# Side-chain replacements in a minibinder against DNA polymerase III subunit epsilon

The surface this binder covers on bacterial DNA polymerase III subunit epsilon combines acidic patches, loops bearing arginine and histidine, and a hydrophobic stretch near the C-terminus. The binder is an 81-residue miniprotein that meets it with two helices.

Target sequence: MAIEYAVDTETTGLEVSDGDRIIEISFTEITRDPNPRTFHSYFNPGDQQVNPEAFEVHGLSNEFLADKPSFADTIPAILEFLDETGDEEVSLVIHNAPFDMGFIELECEEAGTPFPKKYKIIDTLKLAIKAFPGSRHSLDALCTRFNIDRTKRTKHGAQVDTELLAAVYLAWFGQKGLELQVSESGEDADEKVTLGAMNTIQVPLDQAAAIANPPAESWAKFFAKPAA

Starting binder: QSEEVRFLKQLLMRAMVFMNTLENRFFEVFADDSMDEEEKAQDLAELNEALLHLENAMDALKEELEAAKEEDRRRRRRRRR

A model of the two together, with the target as the first chain:
Amino acid sequence: MAIEYAVDTETTGLEVSDGDRIIEISFTEITRDPNPRTFHSYFNPGDQQVNPEAFEVHGLSNEFLADKPSFADTIPAILEFLDETGDEEVSLVIHNAPFDMGFIELECEEAGTPFPKKYKIIDTLKLAIKAFPGSRHSLDALCTRFNIDRTKRTKHGAQVDTELLAAVYLAWFGQKGLELQVSESGEDADEKVTLGAMNTIQVPLDQAAAIANPPAESWAKFFAKPAA
Amino acid sequence: QSEEVRFLKQLLMRAMVFMNTLENRFFEVFADDSMDEEEKAQDLAELNEALLHLENAMDALKEELEAAKEEDRRRRRRRRR
């Protein structure tokens, strides 16, 4: 029997190889049981400061993190949590798994406790790209597609995001064939119409993004990128 | 070239901030039961189109970043020879 955990991290920036560090991690068991197993912690990134753009996304300040444990000191507790169920196969379900796993693996390696390779990694972003071509693939987009309530998410936070990802995963892969087919044969036109409209809207309207802030010049330059 | 790599990283970071902003706006409009229904539908359609283009641009940015990083690695290997 397999146990699946939704996993998410928040970080100081984009690149662990540039010295960026994990500042929050969450594991939430993907189950219909009302009492899922969970693990959640914040981390002091040490000398690495939180990048201003990362802060705008997750809201975790250097001041807030200053009294948190290090990731390295927390690794044993994380591994104990993942292995507590004994012989069951553990899968880690992660939206854009290479990002989070790159951080986890390097930081564990640097701490002298290499992250075990026995856990199966399931990348829900890769699955979404394959299943829903032409649509949005973000966690928020999947929440909309599967009618998952997002009222808790005002900033990116690992705990809220693992709860959302777990709900999405259950709606998508749990008893999806039976439950979704019954829902589709019943009148769920509001959600199907919304998802269908989003899926068919492929008009090149990055001009709409230019109306929103930040500055359109930054985006126009990217979209006209050199042929290189 | 670290300058190109730095530029692409910064642009990707700004895209992430912008995506977060647009997603929050989408949710705010989606959850606003006081809006006129036609206005709401129009705003959601515009936000969805912007978000879709932004996702595609971020995917292209990630591909360009990986290519630039690989070119930097090739330049380093040629110099070591």

All structures here are computed, and each sequence change is judged from the modelled interface, not from measurement. Every variant is built on and compared with the parent sequence, meaning the best design up to that point. Replacements are always in the binder.

## Leu12Arg + Thr21Arg

In the first helix, Leu12 rests against target Leu14, while Thr21 has no consistent partner. The pair is predicted to improve binding and is carried forward. The pose shifts, Arg12 keeps Leu14 and forms a salt bridge with target Glu15, and Arg21 bridges to target Glu56 while touching Phe223. Pairing with these acids probably helps, though neither replacement is tested alone.

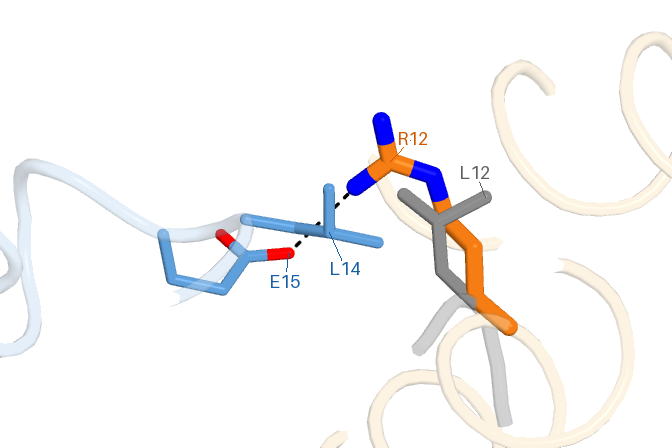
Leu12Arg beside target Leu14 and Glu15, with the old side chain gray, the new one orange and target residues blue. Each close-up shows one of several predicted models, with close polar atoms joined by dashes; a bond that most other predictions lack is treated as absent in the text.

## Gln1Arg + Leu47Gln

N-terminal Gln1 grazes target Asp18, and Leu47 in the second helix lies against target Phe222. Predicted binding is about the same, so the parent sequence stays. Neither new residue holds a contact in the shifted pose, suggesting that both old contacts are dispensable.

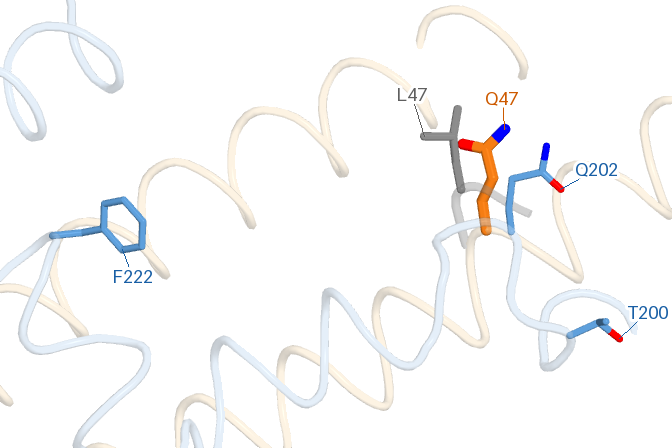
Leu47Gln with target Thr200, Gln202 and Phe222.

## Leu52Ser + Glu55Lys

In the second helix, Leu52 contacts target Arg136 and Thr200, while Glu55 lies against Arg136 and hydrogen-bonds to the target His137 backbone. This variant is a far poorer predicted binder and is dropped. It cannot be placed reliably on the target. Plausibly, serine removes packing while lysine brings a repelling charge toward Arg136.

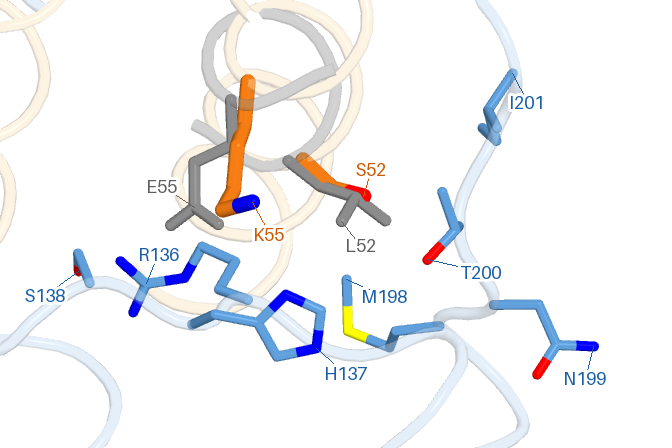
Leu52Ser + Glu55Lys laid onto the parent's pose, near target Arg136, His137 and Thr200.

## Leu22Glu + Asn24Gln

On the first helix, Leu22 touches target Phe223, and Asn24 brushes target Arg150 and Thr154. The prediction hardly moves, and the parent sequence is retained. The pose shifts, Glu22 has no steady partner, and Gln24 remains peripheral. Binder Asn20 also loses its hydrogen bond to target His156, apparently at little cost.

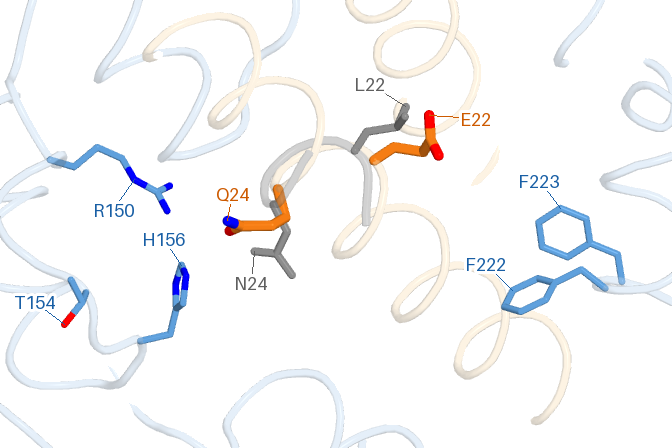
Leu22Glu + Asn24Gln with target Arg150, His156 and Phe223.

## Ala50Ser + Glu55Asp

Ala50 sits against target Trp219, and Glu55 engages target Arg136 and His137. These replacements are predicted to impair binding and are not kept. Ser50 still meets Trp219, but Asp55 only skims His137. Aspartate keeps the charge and is one methylene shorter, so lost reach is the likely problem.

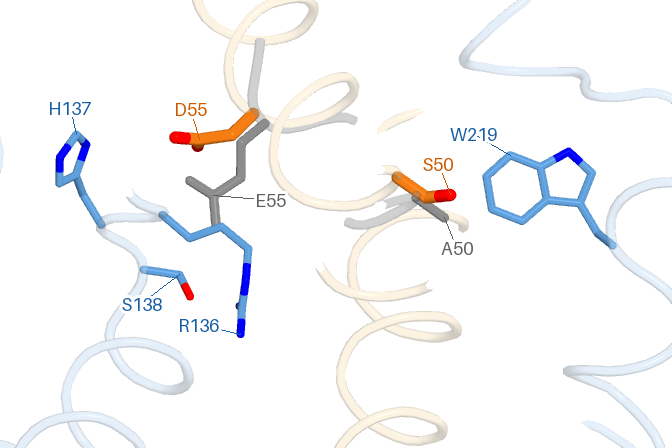
Ala50Ser + Glu55Asp with target Arg136, His137 and Trp219.

## Phe27Gln + Ala50Phe

Phe27, in the first helix, covers target Arg150 and Thr151, and Ala50 meets target Trp219. Modelled binding stays level, and neither replacement is adopted. Gln27 retains Arg150, while Phe50 touches both Trp219 and target Phe222. Either both sites are tolerant or a loss and a gain cancel.

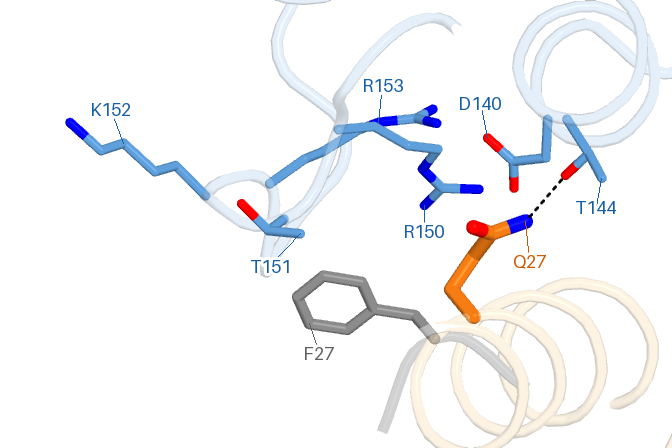
Phe27Gln with target Asp140, Arg150 and Thr151.

## His53Glu + Asp59Tyr

In the second helix, His53 leans on target Ile201, and Asp59 makes no lasting contact. The result is a better predicted binder and becomes the parent sequence. Glu53 lightly touches target Ile211, and Tyr59 settles against target Asn199. As the pose shifts, binder Glu55 gains a hydrogen bond to the target His137 side chain. The benefit may come from tyrosine packing, from this reseating, or from both.

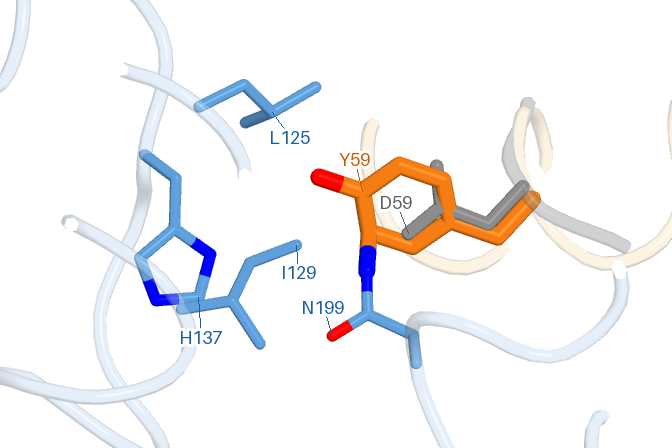
Asp59Tyr with target Leu125, Ile129, His137 and Asn199.

## Phe27Leu + Ala50Leu

Phe27 now contacts target Arg150, and Ala50 contacts target Phe222. With predicted binding essentially unchanged, the parent sequence stands. Leu27 reaches target Arg150 and Thr151, and Leu50 keeps Phe222, supporting the idea that both positions accept varied side chains.

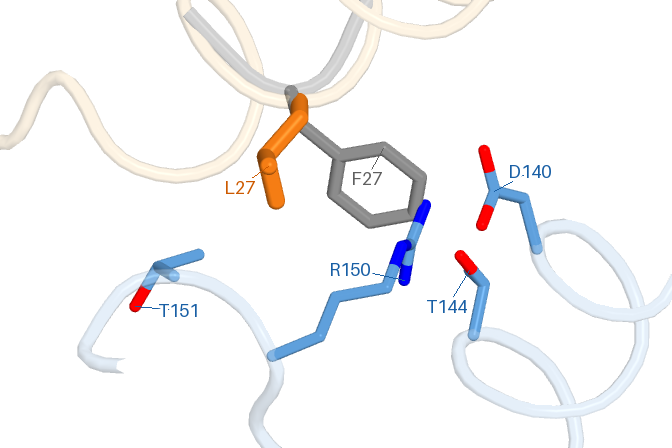
Phe27Leu with target Thr144, Arg150 and Thr151.

## Glu23Asp + Leu54Lys

Glu23, in the first helix, hydrogen-bonds to target Ser138 and sits against Asp140 despite their like charges. Leu54, in the second, touches target Ile211. The pair is predicted to impair binding severely and is discarded. Asp23 trades the Ser138 bond for a salt bridge with target Arg136 and remains beside Asp140. Lys54 keeps Ile211 and bonds to its backbone. Losing Ser138, or placing a charge on a hydrophobic surface, may outweigh the new bonds.

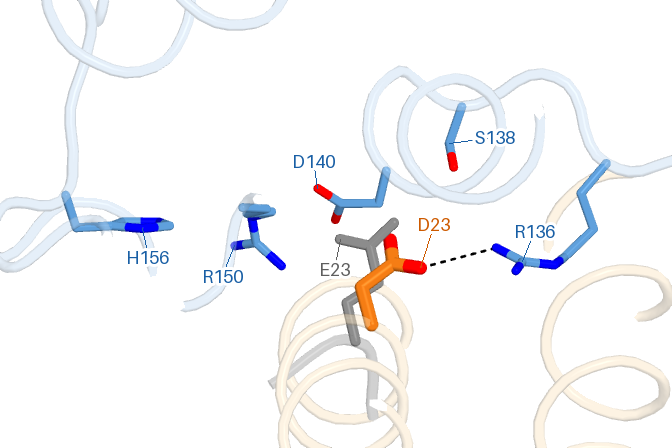
Glu23Asp with target Arg136, Ser138 and Asp140.

## Met13Gln + Leu61Phe

Met13, in the first helix, nestles among target Leu14, Asn51 and Glu53, while Leu61, in the second, meets target Ala208. A poorer predicted binder results, and it is set aside. Gln13 loses Asn51, and Phe61 finds no stable contact. Glutamine may be too polar for its niche, or the rigid ring may fit less well than leucine.

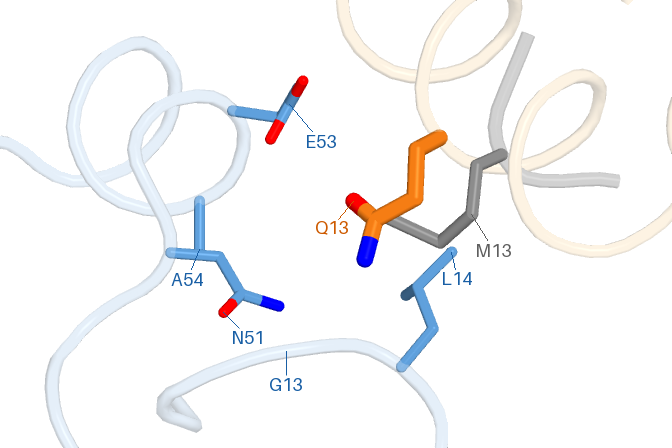
Met13Gln with target Leu14, Asn51 and Glu53.

## Glu55Asn + Tyr59Phe

Glu55 lies against target Arg136 and bonds to both backbone and side chain of His137, while Tyr59 rests on target Asn199. Predicted binding falls sharply, so the parent sequence remains. Both new residues merely graze Asn199. As with aspartate, the shorter side chain at position 55 loses the His137 bonding, a likely cause, although removing the tyrosine hydroxyl could contribute.

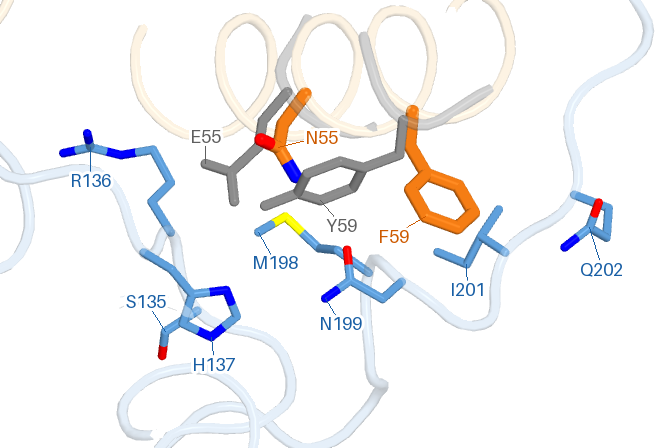
Glu55Asn + Tyr59Phe with target Arg136, His137 and Asn199.

## Met16His + Glu23Asn

Along the first helix, Met16 spans target Leu14, Glu53 and Val57, and Glu23 bonds to target Ser138 beside Asp140. This is a much poorer predicted binder and is rejected. His16 loses target Glu53, Asn23 loses Ser138, and binder Glu55 loses its bond to the target His137 side chain. Relieving the like-charge pairing does not rescue the variant. Both replacements at position 23 break the Ser138 bond, which suggests that it matters, though neither is made alone.

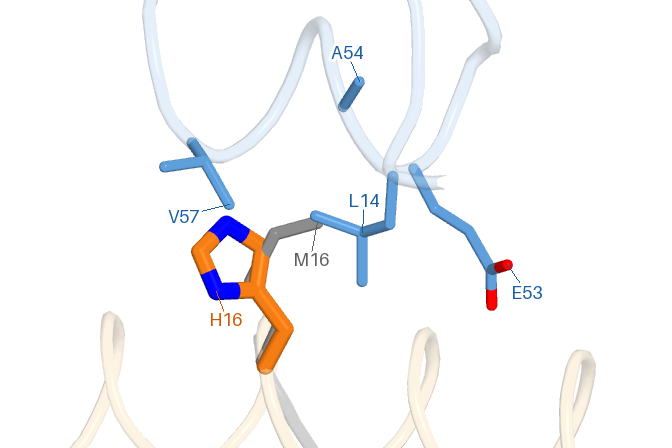
Met16His with target Leu14, Glu53 and Val57.

## Arg14Glu + Glu70Ala

Arg14, in the first helix, hydrogen-bonds to target Asn213, and Glu70, in the second, has no regular partner. The predicted effect on binding is negligible, and the parent sequence is kept. Glu14 disengages, but in the shifted pose binder Gln10 bonds to target Glu53 and binder Tyr59 to target His137, perhaps compensating.

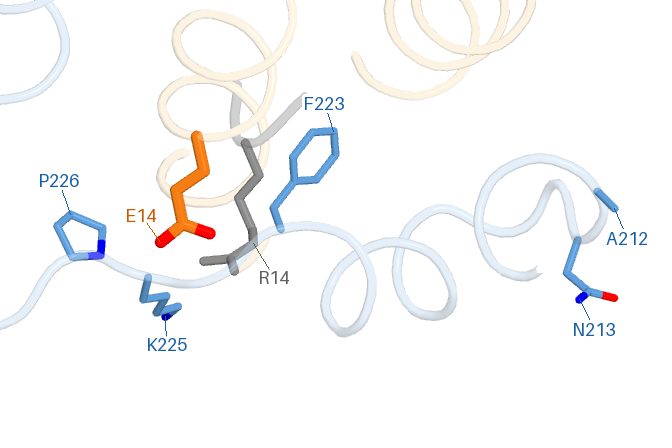
Arg14Glu with target Ala212, Asn213 and Phe223.

## Asn20Lys + Arg25Pro

Asn20 touches target Val57 and bonds to His156. Arg25 lies along target Phe222 and Phe223, bonding to the Phe222 backbone. Together the replacements are predicted to impair binding, and they go no further. Lys20 keeps Val57 but approaches the positive target Arg153, and Pro25 loses the arginine's contacts. Repulsion, lost packing and proline's disruption of the first helix are all plausible causes.

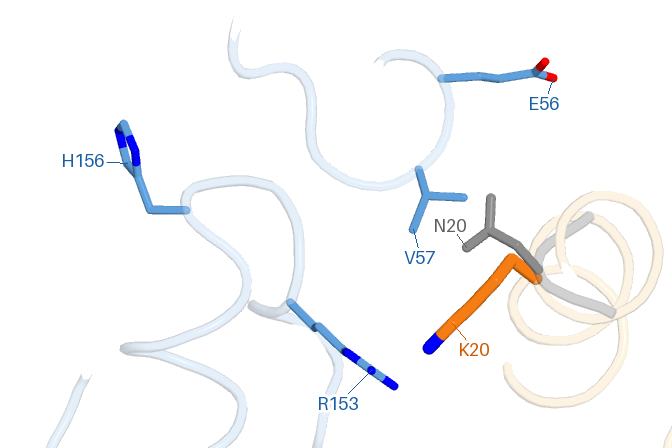
Asn20Lys with target Val57, Arg153 and His156.

## Phe18Leu + Asn20His

Phe18, in the first helix, sits against target Pro214 and Trp219, and Asn20 contacts target Val57 and His156. This combination is predicted to improve binding and becomes the parent sequence. Leu18 keeps the same partners. His20 gives up His156, lies against target Glu56 and Val57, and bonds to the Glu56 backbone. The ring's mix of packing and hydrogen bonding may explain the gain, but leucine might also fit better.

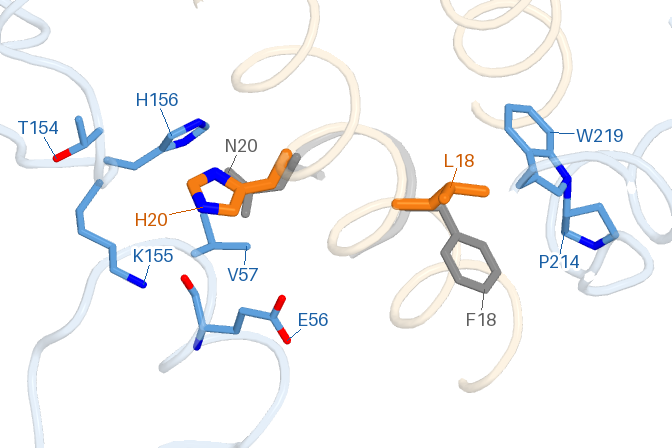
Phe18Leu + Asn20His with target Glu56, Val57, Pro214 and Trp219.

## Leu11Ile + Arg21His

In the first helix, Leu11 touches target Ala209, while Arg21 pairs with target Glu56 and contacts Phe223. The variant is a comparable predicted binder and is not adopted. In a shifted pose, Ile11 meets Phe223 and His21 hydrogen-bonds to Glu56, so a polar partner for that acid may suffice without a salt bridge.

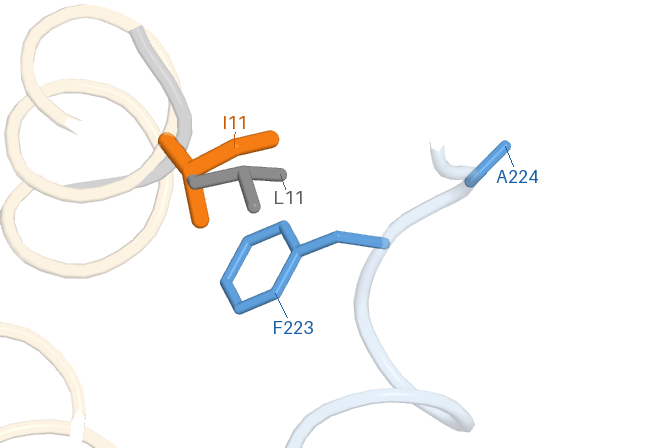
Leu11Ile near target Phe223 and Ala224, with the old binder laid onto the new pose.

## What this target wants from a binder

The best design carries Leu12Arg + Phe18Leu + Asn20His + Thr21Arg + His53Glu + Asp59Tyr and is a far better predicted binder than the start, with a confidently modelled interface.

Final binder: QSEEVRFLKQLRMRAMVLMHRLENRFFEVFADDSMDEEEKAQDLAELNEALLELENAMYALKEELEAAKEEDRRRRRRRRR

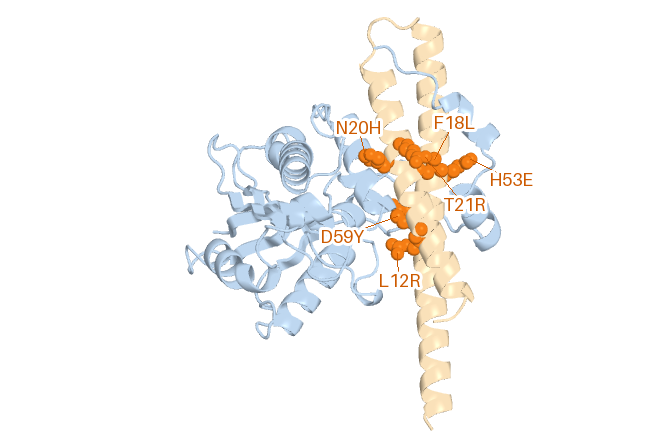
The final complex, with the target pale blue, the binder pale orange and side chains that differ from the start as orange spheres.

The predictions most clearly favor keeping glutamate at binder positions 55 and 23, where it reaches the target loop from Arg136 to Ser138. Every large setback changes one of these, although always alongside another replacement.

On the first helix, they favor Arg12 facing target Glu15, and His20 with a hydrogen-bond donor at 21 facing target Glu56. Methionines at 13 and 16 cover target Leu14, and Leu18 meets target Pro214 and Trp219. On the second helix, they favor leucines at 52, 54 and 61, and Tyr59, which bonds to target His137 in the final model. Binder positions 27 and 50 appear tolerant.

The predictions argue against shortening either key glutamate, placing lysine near the target's arginines or on its hydrophobic stretch, and putting proline within a contacting helix.